The target was an ABC transporter from Thalassospira, possibly a single domain of it.

Target sequence: MLVGVLSLACFAPAAFAHPHVWIDSQATMIFSEHKITSIRMVWIFDDMFSLTVMDQFDHNHDRRFFDQENDEVRDNAFVALADIGFLTYLRRNEEVVKVAGFHDFVADITDDGRVKYSFTLDLAEPVDPVADQIGLSVYDSEFFIDVGFAQKDPILFSGNDGLTCSYKMGEDDKHRIYFDMVSPQRADITCQ

Starting minibinder: MEIPEPYSDYFGDMETLERNLRIAEAYVERGEETPEYEEFREKHGEDGIEYLADAYREFRRRQ

In silico complex, binder last:
């Protein structure tokens, strides 16, 4: 008697669960003249989405993106994120500093088979973490993509000679997403 | 920030993500080797199928 095996609920959760993509992120805050001018992001995608990118762009199936394949990923997958600020919210005294663009995009595949994007975000203006409160979050407001900071070294600092910088990780209850059910992670950056 | 509708163009081809999830669900949950599964296996081989199944199991774990 197998009528009671109505595992239809199993199909619905798999097909409609939020989120559908997961990113582990690391951010290196890049300084020039004692101010943050850009952010080097490293994103590592979950296995299912990684398969999608490799399926579409790894044309010779060697698990590498040569220059032409890298350009295809940049131009046909990554650039669209500009419309949503590359999921990046740099807040100076709680006001978002816009991302003006990006450079040095590299798509790669980790040893464990996950797609990795590395890219540098150009800030529309330098920010001063000594003078101002600086918070960094990386998230999708629709929670279709779940972004978390990497467990090890989520925030790094480069070019900050003469400054001592640190971060404090927390949840941003002021900018909840997904029907106010999820608080994005936020790194509060302090320099002195 | 507003997400475009449909979500099909995020990070490239979301139709491929949905197709691969559909293939993996049918195979892992029900043992079904659908026509889409056979196309996937022809393109990516048995190693590809194993990767897909493992990736699907991780996808479900994250739910």
């Amino acid at each position: 008697m197998l009528v009671g095996v109505l595992s239809l609920a199993c199909f619905a959760p798999a097909a409609f669960a939020h989120p559908h993509v997961w990113i582990d992120s690391q951010a290196t805050m890049i300084f020039s003249e004692h101010k943050i001018t850009s952010i080097r992001m490293v994103w590592i995608f979950d296995d299912m989405f990684s398969l999608t990118v490799m399926d579409q762009f790894d044309h010779n199936h060697d698990r590498r993106f040569f220059d032409q394949e890298n350009d295809e990923v940049r131009d046909n997958a990554f650039v669209a994120l500009a419309d949503i600020g590359f999921l990046t919210y740099l807040r100076r005294n709680e006001e978002v500093v816009k991302v003006a663009g990006f450079h040095d995009f590299v798509a790669d595949i980790t040893d464990d088979g996950r797609v990795k994007y590395s890219f540098t975000l150009d800030l529309a203006e330098p920010v001063d973490p000594v003078a101002d409160q600086i918070g960094l979050s990386v998230y999708d407001s629709e929670f279709f993509i779940d972004v978390g900071f990497a467990q090890k070294d989520p925030i790094l600092f480069s070019g900050n000679d003469g400054l001592t910088c640190s971060y404090k990780m927390g949840e941003d209850d002021k900018h909840r997403i997904y029907f106010d059910m999820v608080s994005p992670q936020r790194a509060d950056i302090t320099c002195q | 920030m507003e997400i475009p509708e449909p979500y099909s163009d995020y990070f490239g081809d979301m139709e491929t993500l949905e197709r691969n999830l559909r293939i993996a669900e049918a195979y892992v949950e029900r043992g079904e080797e659908t026509p889409e599964y056979e196309e996937f296996r022809e393109k990516h081989g048995e190693d590809g199928i194993e990767y897909l199944a493992d990736a699907y199991r991780e996808f479900r774990r994250r739910q």

Every structure and binding outcome described here came from computation, not from experiment.

## Candidate 1: A55→F

Binder A55, on helix 4, sat against the target's D47 and M48. The thing to know about A55→F is that it was predicted to weaken the interaction, so the starting design remained the incumbent. The candidate could not be placed on the target with confidence, leaving no new contacts to interpret. A phenyl ring probably needed more room than this close approach between helices allowed.

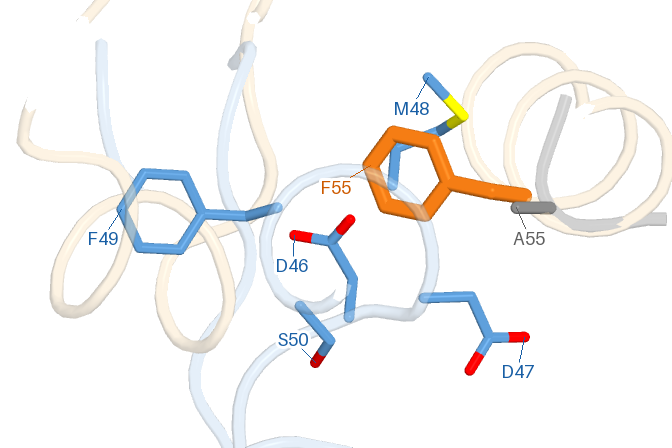
A55→F laid onto the earlier design's pose near target D47, M48 and F49, with the old side chain gray, the new one orange and target residues blue. Throughout, dashed lines are the polar contacts of just the one model drawn; some don't hold up in repeat predictions, and the text doesn't count them.

## Candidate 2: F59→L

One turn further along, binder F59 rested on target H20, W22 and M48. Incorporating F59→L was predicted to reduce affinity, and the change was dropped. No reliable binding mode emerged. Leucine is hydrophobic too, but I suspect it lacked the reach and flat face that suit a site lined by histidine and tryptophan rings.

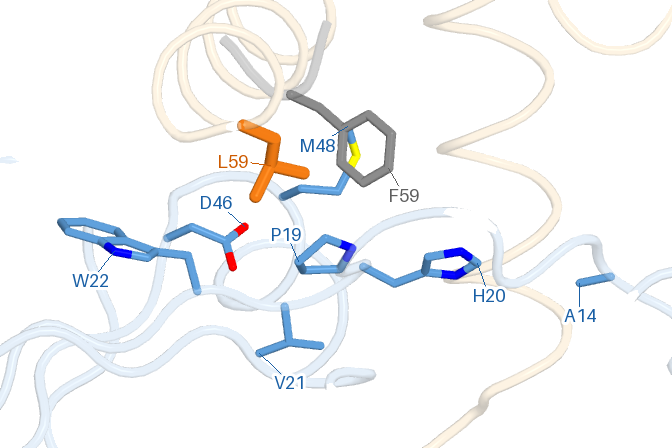
F59→L beside target H20, W22 and M48.

## Candidate 3: M1→F/Y51→N/E58→Y

Binder M1 had no steady partner, and E58 only grazed target D47. Binder Y51 lay against target L51 and M54 and hydrogen-bonded to the backbone of G113. Against the target, M1→F/Y51→N/E58→Y made for a worse predicted binder, and none of it was kept. The pose was uncertain. Losing the tyrosine is the natural suspect, since asparagine could hardly supply both its surface and its reach, but the changes were not separated.

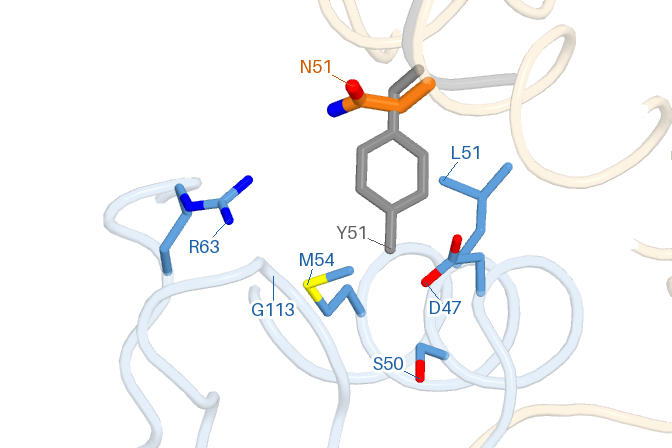
Y51→N laid onto the earlier design's pose, near target L51, M54 and G113.

## Candidate 4: D13→N

Binder D13, in the loop between helices 1 and 2, made a backbone hydrogen bond to target Q56. The thing to know about D13→N is that it greatly strengthened the predicted interaction, and this candidate became the incumbent. N13 settled against target F49 and T52. Asparagine keeps the shape of aspartate without the charge, so it was probably easier to bury beside a target helix that already carried the acidic D47 and D55.

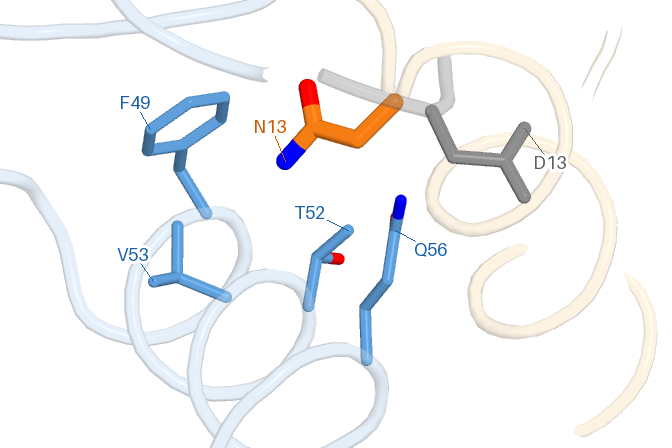
D13→N with target F49, T52, V53 and Q56.

## Candidate 5: L17→M/H44→K/R62→V

Binder L17 contacted target M48 and T52, binder H44 hydrogen-bonded to target D55, and binder R62 lay on target W22, close to the like charge of target R114. Incorporating L17→M/H44→K/R62→V was expected to reduce affinity sharply, so the incumbent stayed. The model found no convincing arrangement for the complex. Separate parts of the interface had been disturbed at once, and the loss could not be assigned to any one of them.

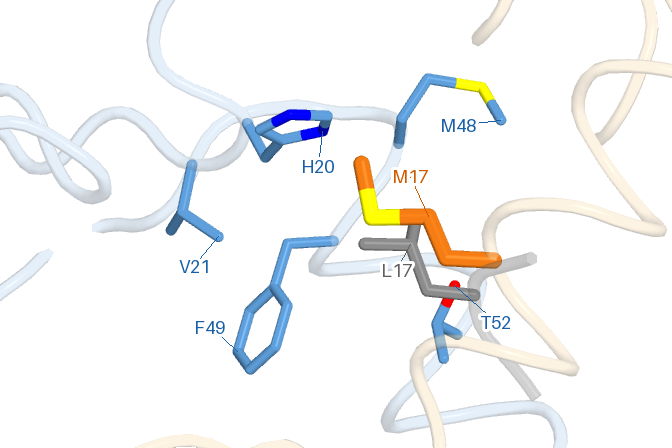
L17→M near target M48, F49 and T52.

## Candidate 6: Y10→L

Binder Y10, on helix 1, covered target L81 and I84. Against the target, Y10→L made for a worse binder in the prediction and was set aside. L10 kept L81 but not I84, and binder N13 lost target F49. New contacts elsewhere, including binder L21 and F59 with target F16, did not compensate. The shorter side chain seems to have covered this hydrophobic patch less well.

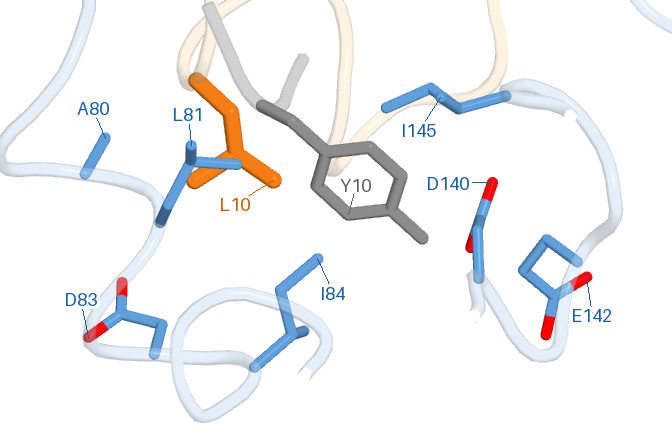
Y10→L with target A80, L81 and I84.

## Candidate 7: L52→N

Binder L52, on helix 4, nestled against target M48 and L51. The thing to know about L52→N is that it severely weakened the modelled interaction, and it was discarded. N52 touched only L51. Binder N13 also lost target T52, binder Y51 lost target M54, and a salt bridge from binder R19 to target D55 disappeared. An amide facing nonpolar side chains has nothing to hydrogen-bond with, and giving up the leucine's fit there probably loosened the wider interface.

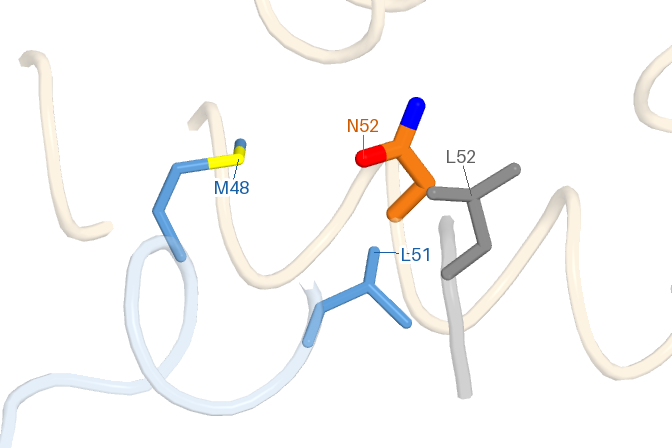
L52→N facing target M48 and L51.

## Candidate 8: T16→K

Binder T16, on helix 2, touched target T52 and D55 and hydrogen-bonded to Q56. Incorporating T16→K was predicted to lower affinity, and the incumbent was retained. K16 lay along the same target residues but lost the hydrogen bond and formed no salt bridge with D55. Binder R19 lost its own bridge to D55 as well. In this background, the lysine apparently cost polar interactions without replacing them.

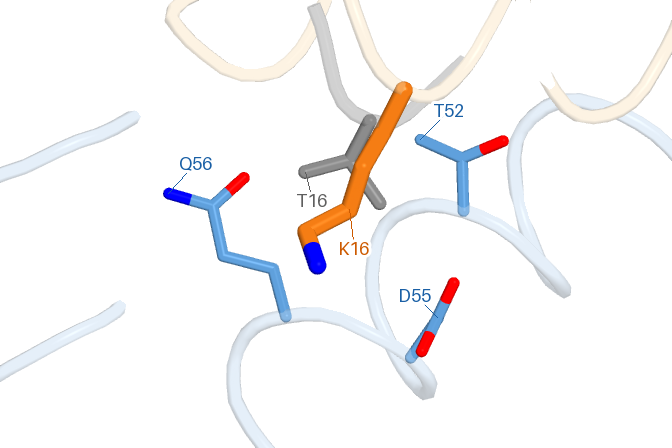
T16→K beside target T52, D55 and Q56.

## Candidate 9: F11→L

Binder F11, on helix 1, reached into a hydrophobic pocket formed by target F45, F49, L81 and I145. Against the target, F11→L made for a better predicted binder, and it joined D13→N in the incumbent. L11 contacted target F49, F144 and I145, while binder E25, Y56 and F59 picked up target F16. The smaller side chain may have let the binder seat more comfortably. Binder N13 gave up target F49 and T52, suggesting that those particular contacts were dispensable.

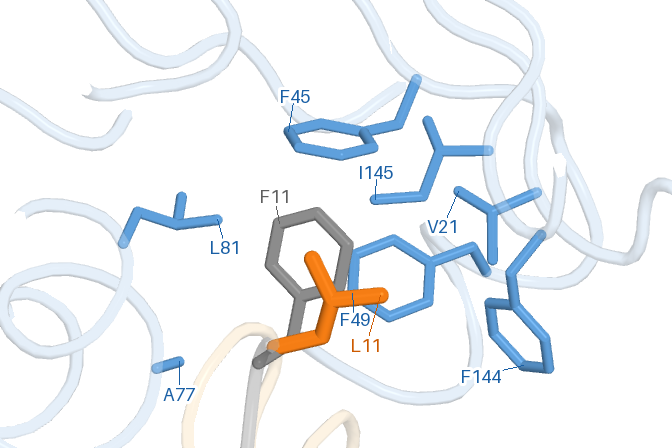
F11→L among target F45, F49, L81, F144 and I145.

## Candidate 10: Y10→L

In the new incumbent, binder Y10 spanned target A80, L81 and I84. The thing to know about Y10→L here is that it weakened the computed interaction, so the tyrosine stayed. Leucine again fell short of I84. Its binder neighbours shifted too, with Y7 trading target I145 for E142 and L11 trading target F144 for L81. The ring probably helped hold helix 1 in position as well as covering the patch.

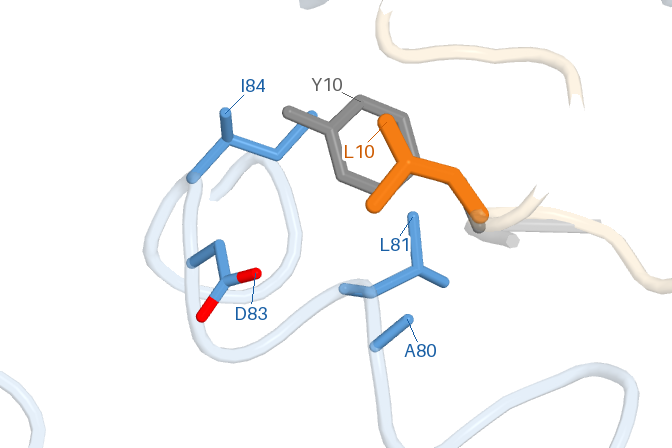
Y10→L near target A80, L81, D83 and I84.

## Candidate 11: G12→F

Binder G12, in the loop after helix 1, only brushed target Q56, N76 and A77. Incorporating G12→F was predicted to reduce affinity, and it was not adopted. The ring engaged those residues and target F57, but binder L11 lost target F49 and binder Q63 lost target F16. Filling this space may have displaced a more useful neighbour, or the turn may have needed glycine's backbone freedom.

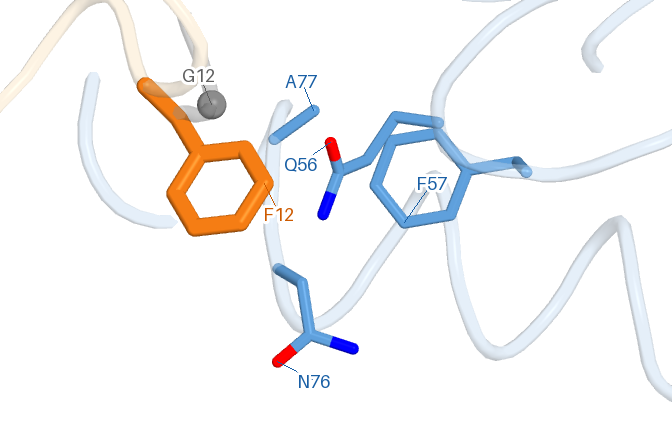
G12→F with target Q56, F57, N76 and A77.

## Candidate 12: Y7→R/L17→K/L52→A

Binder Y7 hydrogen-bonded to target D140 and lay against F144 and I145. Binder L17 touched target M48, and binder L52 touched target M48 and L51. Against the target, Y7→R/L17→K/L52→A made for a worse modelled binder, and the incumbent stood.

R7 formed salt bridges with target D140 and E142, and K17 hydrogen-bonded to the backbone of target H20, but A52 scarcely reached its partners. Binder P4 and L11 both lost target F144. The new polar bonds probably could not repay the lost hydrophobic contact, though no single change could be blamed.

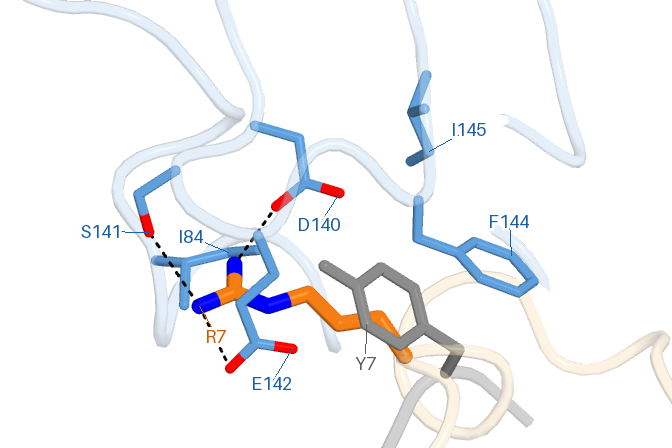
Y7→R near target D140, E142, F144 and I145.

## Candidate 13: S8→N/Y10→L/T16→K

Binder S8 skimmed target N76, binder Y10 covered target A80, L81 and I84, and binder T16 met target T52 and D55. The thing to know about S8→N/Y10→L/T16→K is that it left the predicted interaction about the same, so the incumbent was kept.

N8 had no consistent partner. This time L10 retained I84, and K16 formed a salt bridge with D55 while touching target Q56. Binder E25, Y56 and F59 lost target F16. Gains and losses may have cancelled, and the costs seen earlier at binder positions 10 and 16 appeared to depend on context.

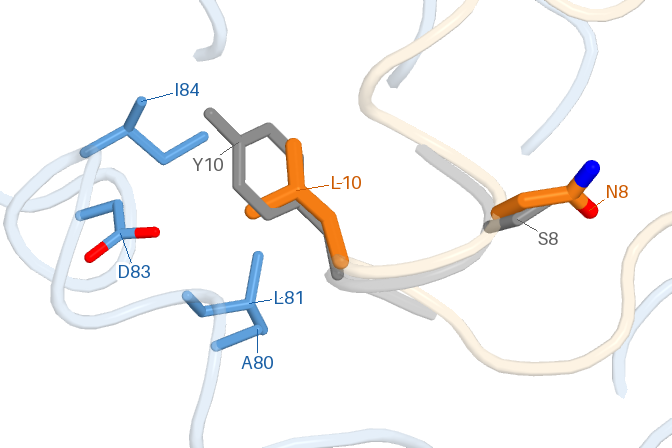
Y10→L and S8→N, with target A80, L81, D83 and I84.

## Candidate 14: H44→Y

Binder H44, on helix 3, hydrogen-bonded to target D55. Incorporating H44→Y was not expected to alter affinity appreciably, and the histidine stayed. Y44 preserved the hydrogen bond and added contact with target D55 and H61. Either ring could apparently serve as a donor to the aspartate, and the extra surface brought no clear benefit.

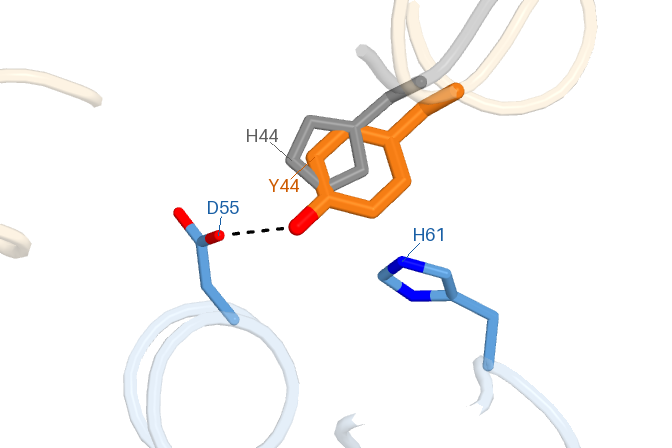
H44→Y beside target D55 and H61.

## Candidate 15: T16→K/L21→I/F59→Y

Binder T16 lay against target T52 and D55, binder L21 against target F16 and M48, and binder F59 against target F16, H20, W22 and M48. Against the target, T16→K/L21→I/F59→Y made for a better predicted binder, and all three changes entered the incumbent.

K16 touched target Q56 and I21 kept M48. Y59 held on to H20, W22 and M48 and added a hydrogen bond to H20. Contacts with target F16 fell away, so they seem not to have been essential. The new hydroxyl is an appealing explanation for the gain, but F59→Y was never tested alone.

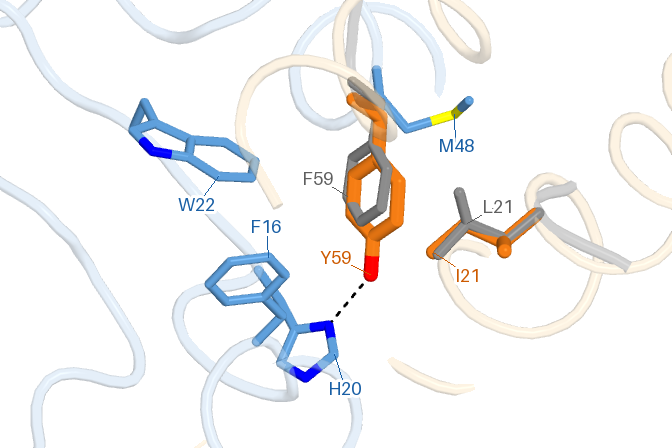
F59→Y and L21→I with target F16, H20, W22 and M48.

## Candidate 16: G12→F

Binder G12 still made only glancing contact with target Q56, N76 and A77. The thing to know about G12→F in this background is that it was predicted to weaken the interaction, and the glycine was retained. F12 spread across target F49, T52, V53, Q56, F57 and A77. However, binder L11 again lost F49, binder Y7 lost target I145, and binder N13 lost its backbone hydrogen bond to Q56. The ring seemed to win its contacts at its neighbours' expense.

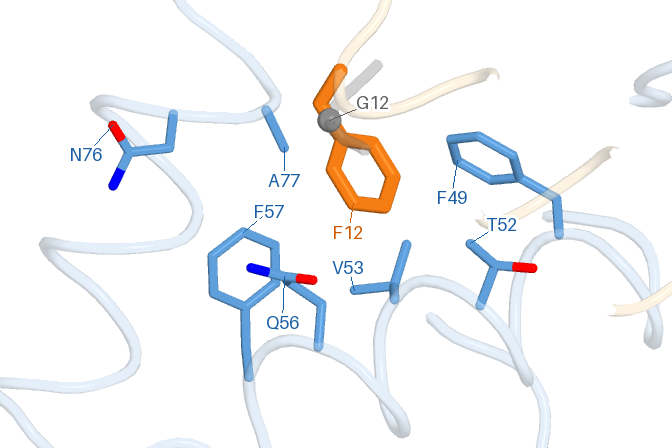
G12→F among target F49, T52, V53, Q56, F57 and A77.

## Candidate 17: I21→L

Binder I21, on helix 2, contacted target M48. Incorporating I21→L, a return to the starting residue, left predicted affinity essentially unchanged, so the incumbent kept its isoleucine. L21 touched M48 as well. Side-chain branching seemed to matter little here, which suggests that the gain in candidate 15 came from F59→Y, T16→K or the two together.

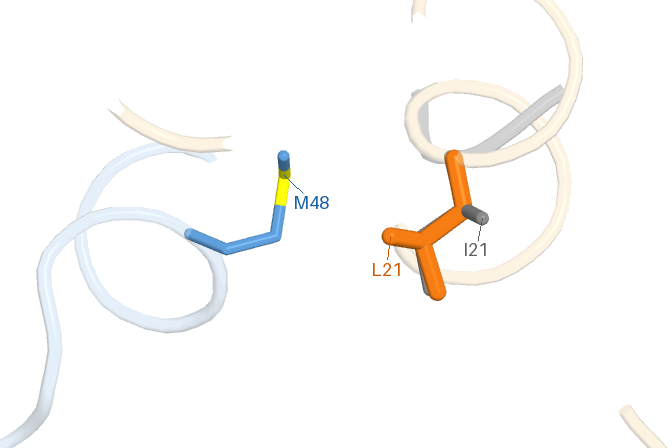
I21→L against target M48.

## The best design and what the target favored

The best design was candidate 15, carrying F11→L/D13→N/T16→K/L21→I/F59→Y. Its interface was modelled with confidence, and it was predicted to bind far better than the starting design.

Final sequence: MEIPEPYSDYLGNMEKLERNIRIAEAYVERGEETPEYEEFREKHGEDGIEYLADAYREYRRRQ

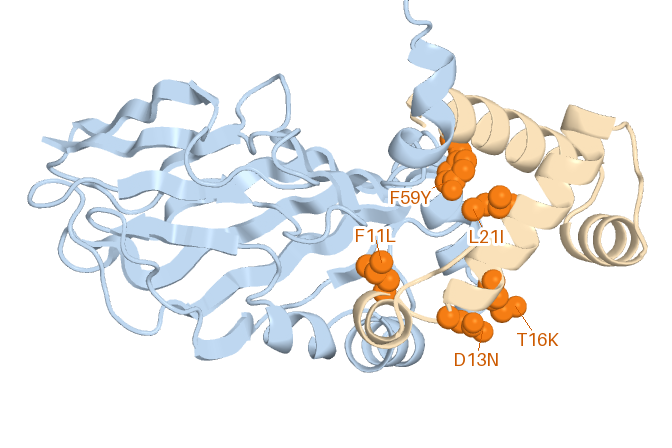
The whole final complex, with the target pale blue, the binder pale orange and side chains that differ from the start as orange spheres.

The predictions favored hydrophobic cover over target M48 and L51, supplied by binder L17, I21, F40, Y51 and L52, with a small alanine at binder position 55. At the patch comprising target F49, L81, I84, F144 and I145, they favored tyrosines at binder positions 7 and 10 and leucine over phenylalanine at 11. Target H20 and W22 were best served by an aromatic ring at binder position 59, possibly helped by a hydroxyl.

Around that core, the favored design placed a neutral asparagine at binder position 13, the largest single predicted gain. It also kept a salt bridge from binder K43 and a hydrogen bond from binder position 44 to target D55, along with hydrogen bonds from binder Y7 and Y51 to target D140 and G113. Lysine at binder position 16 was acceptable only in some backgrounds.

The predictions argued against bulky rings at binder positions 12 and 55, a negative charge at 13, a polar residue at 52, and leucine in place of the ring at 59 or, usually, at 10. Added contacts were a poor guide when they displaced the ones already holding the interface together.